# Nanobody design against the carrier domain of nonribosomal peptide synthetase 2

The surface covered by this nanobody spanned two helical stretches and an adjoining loop on the carrier domain of nonribosomal peptide synthetase 2 from Cochliobolus heterostrophus. It mixed charged and polar side chains with small and hydrophobic ones.

Target sequence: ELLSQWERDVSQLLIRMLATSSDKLKRTSSFFNLGIDSVSAIRFCSELRKAGLGDYSVSEVLKHPSIASLASLKKLQS

Starting nanobody: QVQLVESGGGLVQAEGSLRLSCLVSGDVDVLYLMGWYRQAPGKQREFVARIYLSGNTEYADSVRGRFTISKDNSKKTLYLQMGSLQPEDTAVYYCRLYYGRTYWGQGTQVTVSS

Here is the predicted structure of the unmutated complex.
């Protein structure tokens, strides 16, 4: 399935942040199964903001714990 | 404080080549989103090329196939390899970085003579 540009950038950010590989990261992969917890979610939100990929709260990330689910929030427009 | 400094501009004959560099200084650990823009005299600044965090690239139609954008995170440097230069490529070329907010360089002049 084709990834949007936003999804490609978020994937690369997660690969870099979690030291994981692209074959382990799908748009439906649970962030929790990839090792994200409440502390690393804070860092993830900070990295998303710095990269221009959206302003997300930790609560939003934990409630939408995959690239696909997080994309449904449509925050990229800011 | 973040600063962008372009270099590599100059005078070149048509069909020639130049490589522009943009050095990022300051507290930047990752080159998240960068691009090149240009402004010719009397015209609005226009998009030239962009490189995303993922490494994907986009180009303006007028430069596609002739210009190549790349970056080196370890050197905190963005590049623009410009080939098959034409007089209409004459402009001030600006580097742009998004890192929490937008930063612009001072620009480097490229002049293509016939």
């Amino acid at each position: 399935e084709l990834l949007s540009q936003w999804e490609r950038d978020v994937s690369q950010l997660l690969i870099r942040m979690l030291a994981t590989s692209s074959d382990k990261l799908k748009r439906t992969s649970s962030f929790f199964n990839l090792g994200i917890d409440s502390v690393s979610a804070i860092r993830f939100c900070s990295e998303l903001r710095k990269a221009g990929l959206g302003d997300y709260s930790v609560s939003e990330v934990l409630k939408h714990p995959s690239i696909a689910s997080l994309a449904s929030l449509k925050k990229l427009q800011s | 404080q973040v600063q962008l400094v372009e270099s590599g501009g100059g005078l070149v004959q048509a069909e020639g080549s130049l490589r522009l560099s943009c050095l990022v200084s300051g507290d930047v650990d990752v080159l998240y989103l960068m691009g090149w823009y240009r402004q010719a005299p009397g015209k609005q600044r226009e998009f030239v090329a962009r490189i995303y965090l993922s490494g994907n690239t986009e180009y303006a139609d007028s430069v596609r196939g002739r210009f190549t954008i790349s970056k080196d995170n370890s050197k905190k440097t963005l590049y623009l390899q410009m080939g098959s230069l034409q007089p209409e490529d004459t402009a001030v070329y600006y580097c742009r970085l998004y890192y929490g907010r937008t930063y612009w360089g001072q620009g480097t002049q490229v002049t293509v003579s016939s």

All structures and binding outcomes here were computed, and none was measured. Numbering runs sequentially along each chain and follows no antibody scheme. Each design was compared with the current lead, initially the starting nanobody, and an edit was kept only where stated.

## 1. Tyr32Pro

Tyr32Pro in CDR1 lowered predicted affinity. The tyrosine had hydrogen-bonded to target Glu47 and rested against Lys50 and Ala51. Proline reached only Ala51, and binder Tyr52 also lost contact with target Asp9. The short ring, lacking a hydroxyl, probably covered too little of this helix.

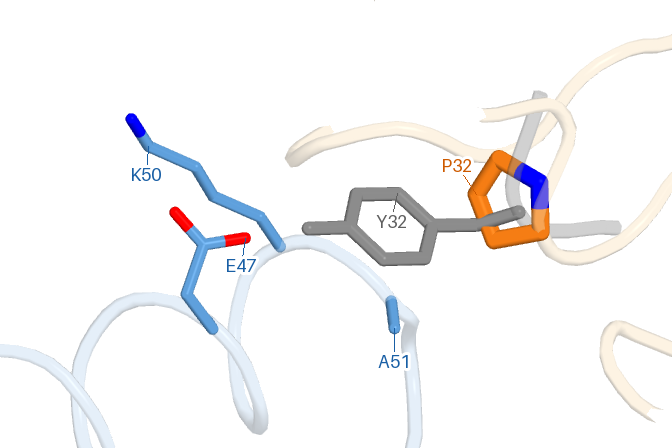
Tyr32Pro, with the old side chain in gray, the new one in orange, and target Glu47, Lys50 and Ala51 in blue. Throughout, dashed lines are the polar contacts of just the one model drawn; a bond that most other predictions lack is treated as absent in the text.

## 2. Tyr99Leu

With Tyr99Leu in CDR3, predicted affinity was far lower. Tyrosine had lain against target Lys50 and hydrogen-bonded to it, whereas the leucine design could not be placed reliably. Hydrophobic bulk alone was apparently a poor substitute for the phenol ring.

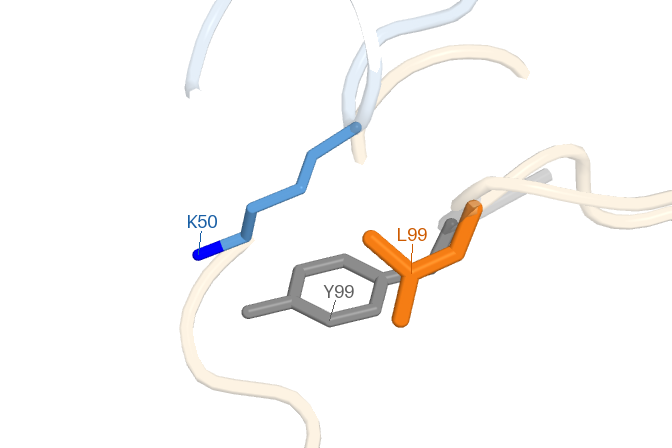
Tyr99Leu beside target Lys50.

## 3. Tyr52Arg

Tyr52Arg in CDR2 gave lower predicted affinity. Arginine preserved the tyrosine's contacts with target Gln5 and Asp9 and added a salt bridge to Asp9. However, the backbone hydrogen bond between binder Leu53 and that aspartate disappeared, a loss that may have outweighed the new charge pair.

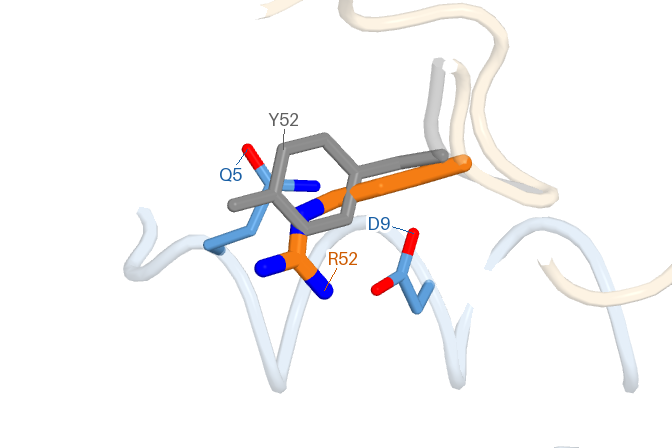
Tyr52Arg with target Gln5 and Asp9.

## 4. Tyr32Met

Tyr32Met reduced predicted affinity. Methionine still touched target Lys50 and Ala51 but made no hydrogen bond to Glu47. As with proline, this suggested that nonpolar contact could not replace the tyrosine's ring and hydroxyl.

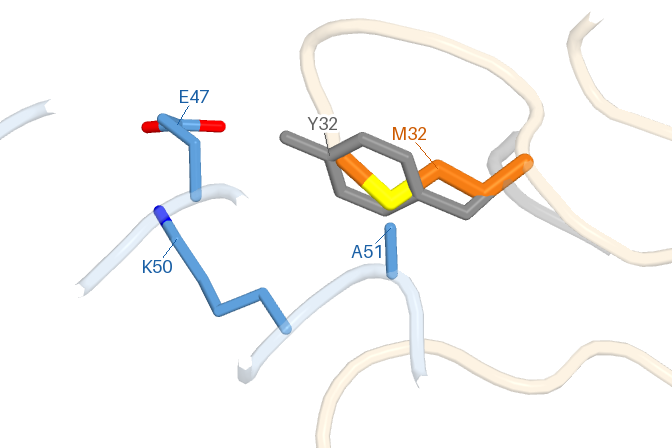
Tyr32Met with target Glu47, Lys50 and Ala51.

## 5. Tyr99Glu

After Tyr99Glu, predicted affinity fell sharply. Glutamate could in principle have paired with target Lys50, the tyrosine's partner, but no dependable binding arrangement emerged. A ring lying along the lysine's hydrocarbon stem may have mattered more than an opposite charge.

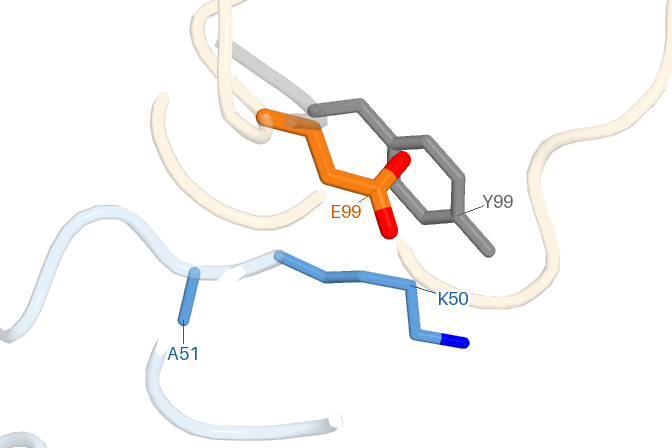
Tyr99Glu laid onto the earlier design's pose, with target Lys50 and Ala51.

## 6. Tyr98Lys

Tyr98Lys in CDR3 made predicted affinity much lower. The tyrosine had covered target Ala51 and Gly52, small residues that let a flat ring approach the backbone. They offered lysine no countercharge, though the new complex was too uncertain to confirm that explanation.

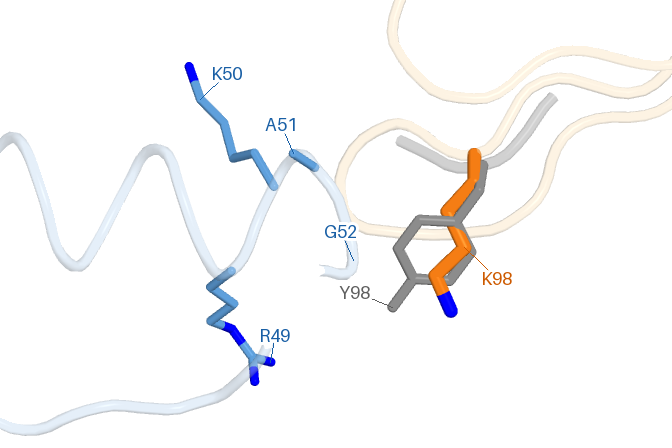
Tyr98Lys with target Arg49, Lys50, Ala51 and Gly52.

## 7. Tyr32Arg

Tyr32Arg led to far lower predicted affinity. The tyrosine's contacts with target Glu47, Lys50 and Ala51 gave way to an unreliable model. Although arginine can pair with glutamate, repulsion from Lys50 may have compounded the loss of the ring.

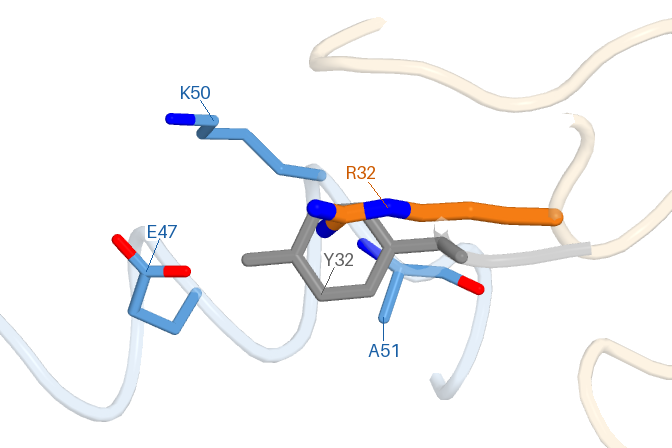
Tyr32Arg with target Glu47, Lys50 and Ala51.

## 8. Leu53Ile

Leu53Ile in CDR2 raised predicted affinity, and this design became the current lead. Isoleucine retained the backbone hydrogen bond to target Asp9 and the contacts with Asp9 and Gln12. It left target Leu13 and reached Ala51 and the target's own Leu53, while binder Tyr52 lost contact with target Asp9. Branching closer to the backbone may have fitted the space between the helical stretches better.

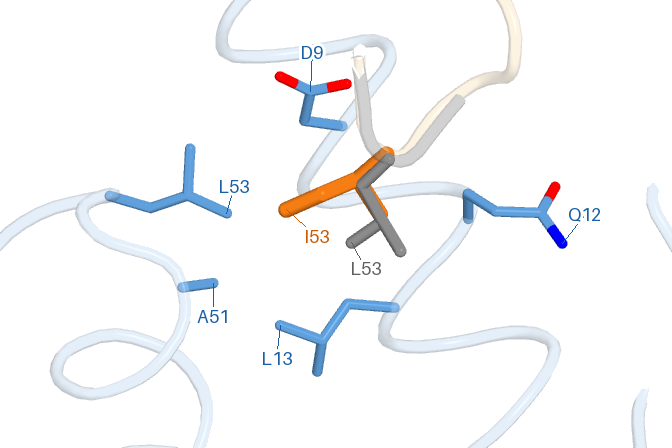
Binder Leu53Ile with target Asp9, Gln12, Leu13, Ala51 and Leu53.

## 9. Ser54Asn

With Ser54Asn in CDR2, predicted affinity dropped steeply. Serine had sat against target Arg8 and Asp9 and hydrogen-bonded to Gln5 and Asp9, with its backbone also bonding to Asp9. The asparagine design had no trustworthy placement, perhaps because the larger amide crowded this close polar network.

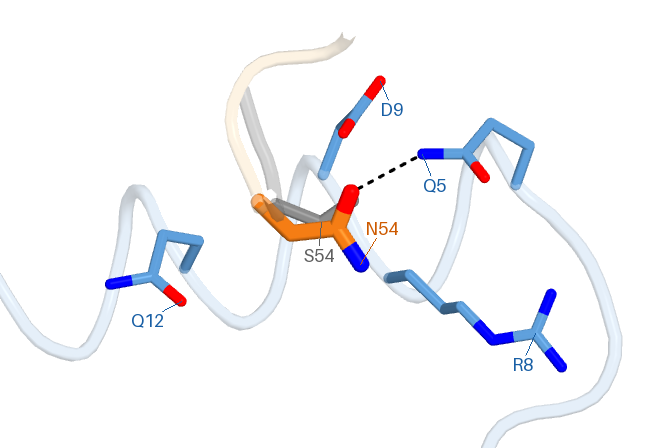
Ser54Asn with target Gln5, Arg8, Asp9 and Gln12.

## 10. Leu31Tyr

Leu31Tyr in CDR1 gave higher predicted affinity and joined Leu53Ile in the current lead. Leucine had made no consistent target contact, but tyrosine hydrogen-bonded to the backbone of target Leu13 and leaned against Arg16. Binder Asp29 also gained a salt bridge to that arginine. These gains apparently outweighed the contacts lost between binder Val30 and target Arg16, and between binder Ile53 and target Leu53.

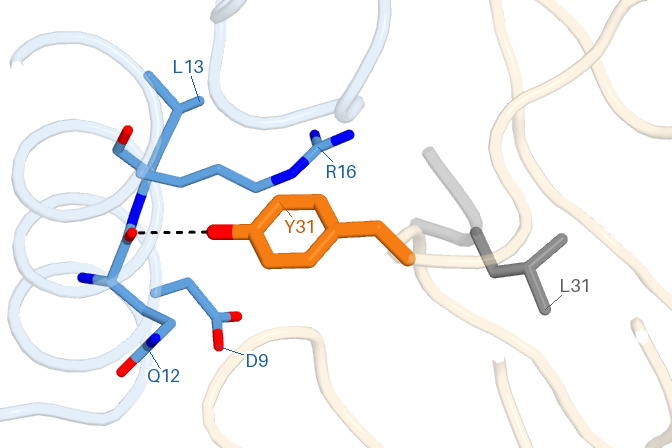
Leu31Tyr with target Asp9, Gln12, Leu13 and Arg16.

## 11. Tyr98Asp

Tyr98Asp left predicted affinity far below that of the current lead. Where tyrosine had covered target Ala51 and Gly52, aspartate only grazed Lys50. A short, strongly hydrated side chain probably could not replace a broad ring on this uncharged patch.

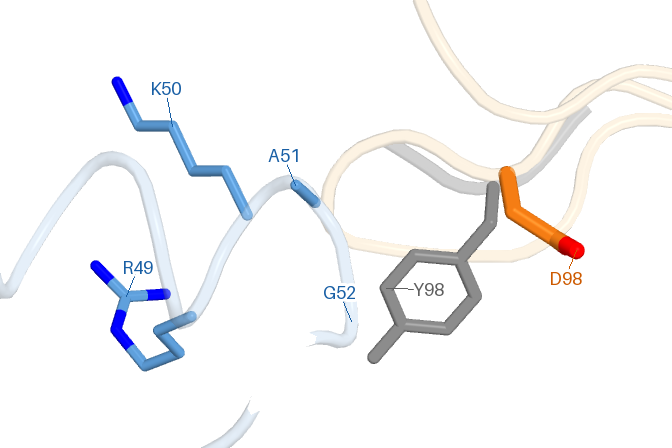
Tyr98Asp with target Arg49, Lys50, Ala51 and Gly52.

## 12. Asp29Tyr

Asp29Tyr in CDR1 greatly lowered predicted affinity. The salt bridge to target Arg16 vanished, and the new tyrosine found no lasting partner. Binder Tyr31 also lost its hydrogen bond to the backbone of target Leu13, suggesting that the aspartate had helped position the loop.

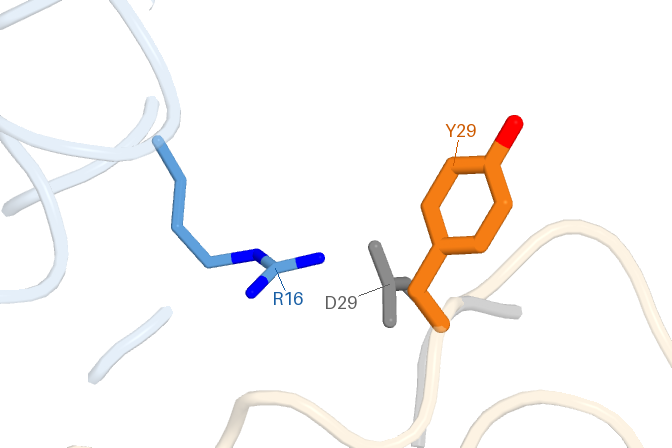
Asp29Tyr beside target Arg16.

## 13. Tyr99Asp

For Tyr99Asp, predicted affinity was much lower. In the current lead, the tyrosine still lay against target Lys50, though without its earlier hydrogen bond. The aspartate design could not be positioned with confidence. Together with the leucine and glutamate results, this pointed to the ring as the useful feature.

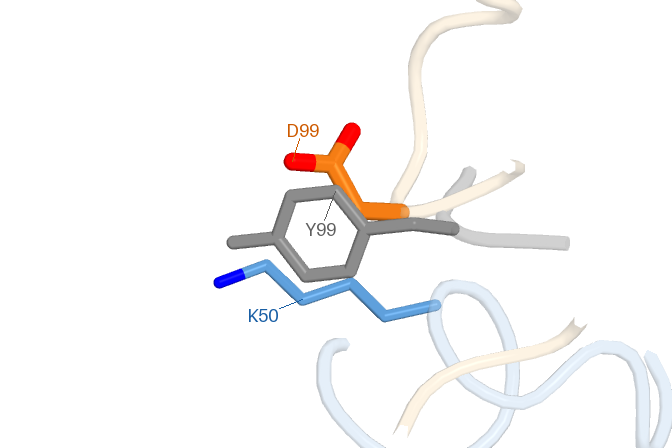
Tyr99Asp beside target Lys50.

## 14. Ser54Lys

Ser54Lys brought a large fall in predicted affinity. Serine's hydrogen bonds to target Gln5 and Asp9 gave way to a poorly defined complex. Like asparagine, lysine was probably too large, and target Arg8 may have offset any attraction to Asp9.

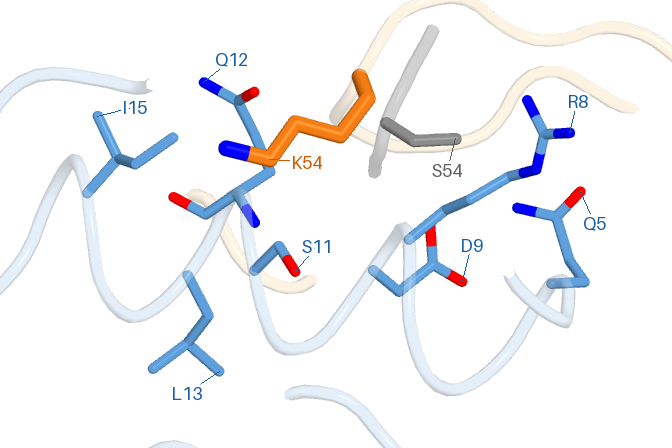
Ser54Lys laid onto the earlier design's pose, with target residues including Gln5, Arg8, Asp9 and Gln12.

## 15. Asp29Asn

Asp29Asn lowered predicted affinity, though less severely than tyrosine at this position. Asparagine kept no stable hold on target Arg16, and binder Tyr31 again lost its bond to the backbone of target Leu13. Because asparagine is close to aspartate in size, the missing negative charge was the likely cause.

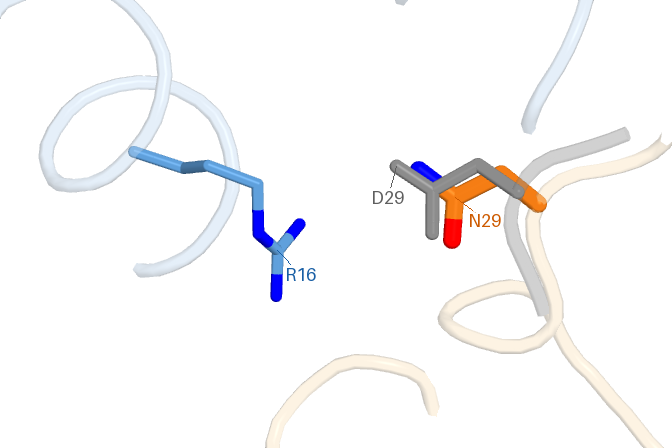
Asp29Asn beside target Arg16.

## 16. Tyr52Val

With Tyr52Val, predicted affinity came out far lower. The tyrosine had touched only target Gln5 in the current lead, yet the valine design had no reliable binding geometry. That modest contact did not explain so large a loss.

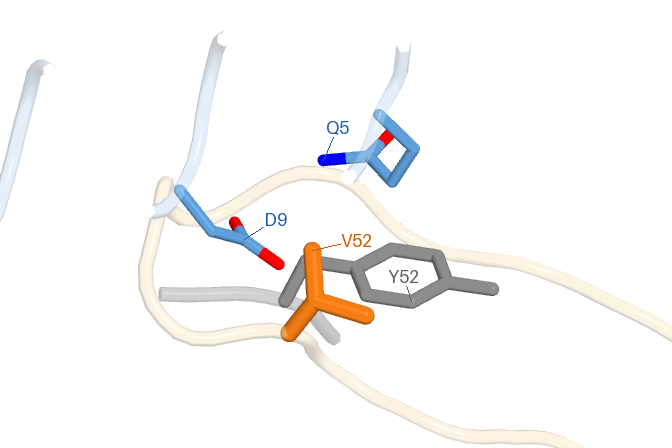
Tyr52Val with target Gln5 and Asp9.

## 17. Tyr98Pro

Tyr98Pro sharply reduced predicted affinity. It removed the aromatic ring from target Ala51 and Gly52, as lysine and aspartate had, and left the nanobody's placement uncertain. Proline may also have strained the CDR3 backbone.

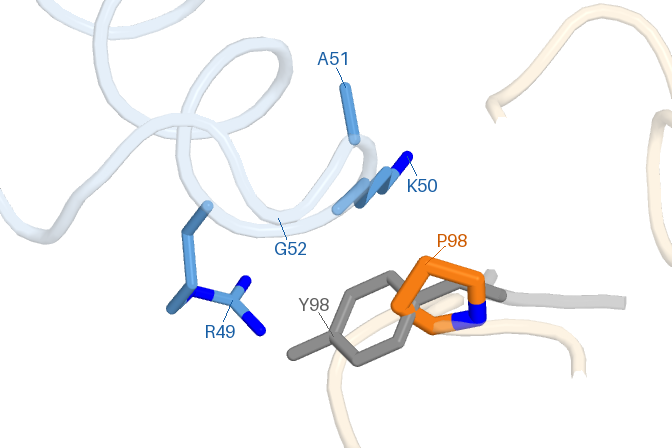
Tyr98Pro with target Arg49, Lys50, Ala51 and Gly52.

## The resulting design

The best design overall carried Leu53Ile and Leu31Tyr. Its predicted affinity was far higher than the starting nanobody's, and its interface was modelled with moderate confidence.

Final sequence: QVQLVESGGGLVQAEGSLRLSCLVSGDVDVYYLMGWYRQAPGKQREFVARIYISGNTEYADSVRGRFTISKDNSKKTLYLQMGSLQPEDTAVYYCRLYYGRTYWGQGTQVTVSS

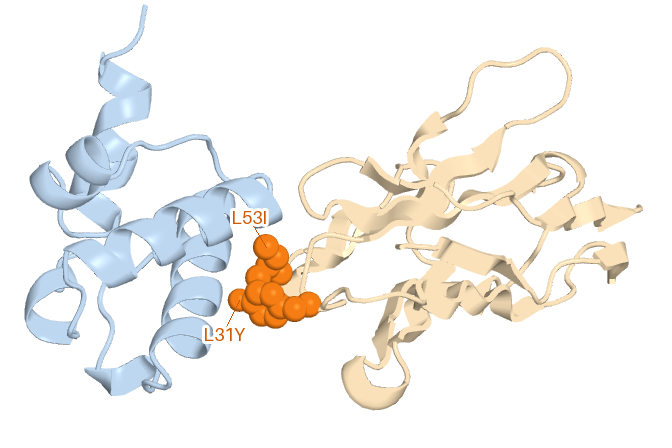
The whole final complex, with the target in pale blue, the binder in pale orange, and the Leu31Tyr and Leu53Ile side chains as orange spheres.

## What this target wants from a binder

Around target Leu13 and Arg16, the predictions favored a negatively charged aspartate at binder position 29 and a tyrosine at 31, long enough to hydrogen-bond to the target backbone. Around target Gln5 and Asp9, they favored tyrosine at binder position 52, isoleucine at 53 with its backbone hydrogen bond intact, and a small, hydrogen-bonding serine at 54.

From target Glu47 to Gly52, the predictions favored tyrosines at binder positions 32, 98 and 99, although no other aromatic residue was tried there. Binder Gly100, never edited, added a backbone-to-backbone hydrogen bond with target Lys50.

The predictions argued against enlarging binder Ser54, neutralizing Asp29, or replacing the tested tyrosines with aliphatic or charged residues. A nearby opposite charge on the target was not enough to make such a swap favorable, even when a salt bridge formed.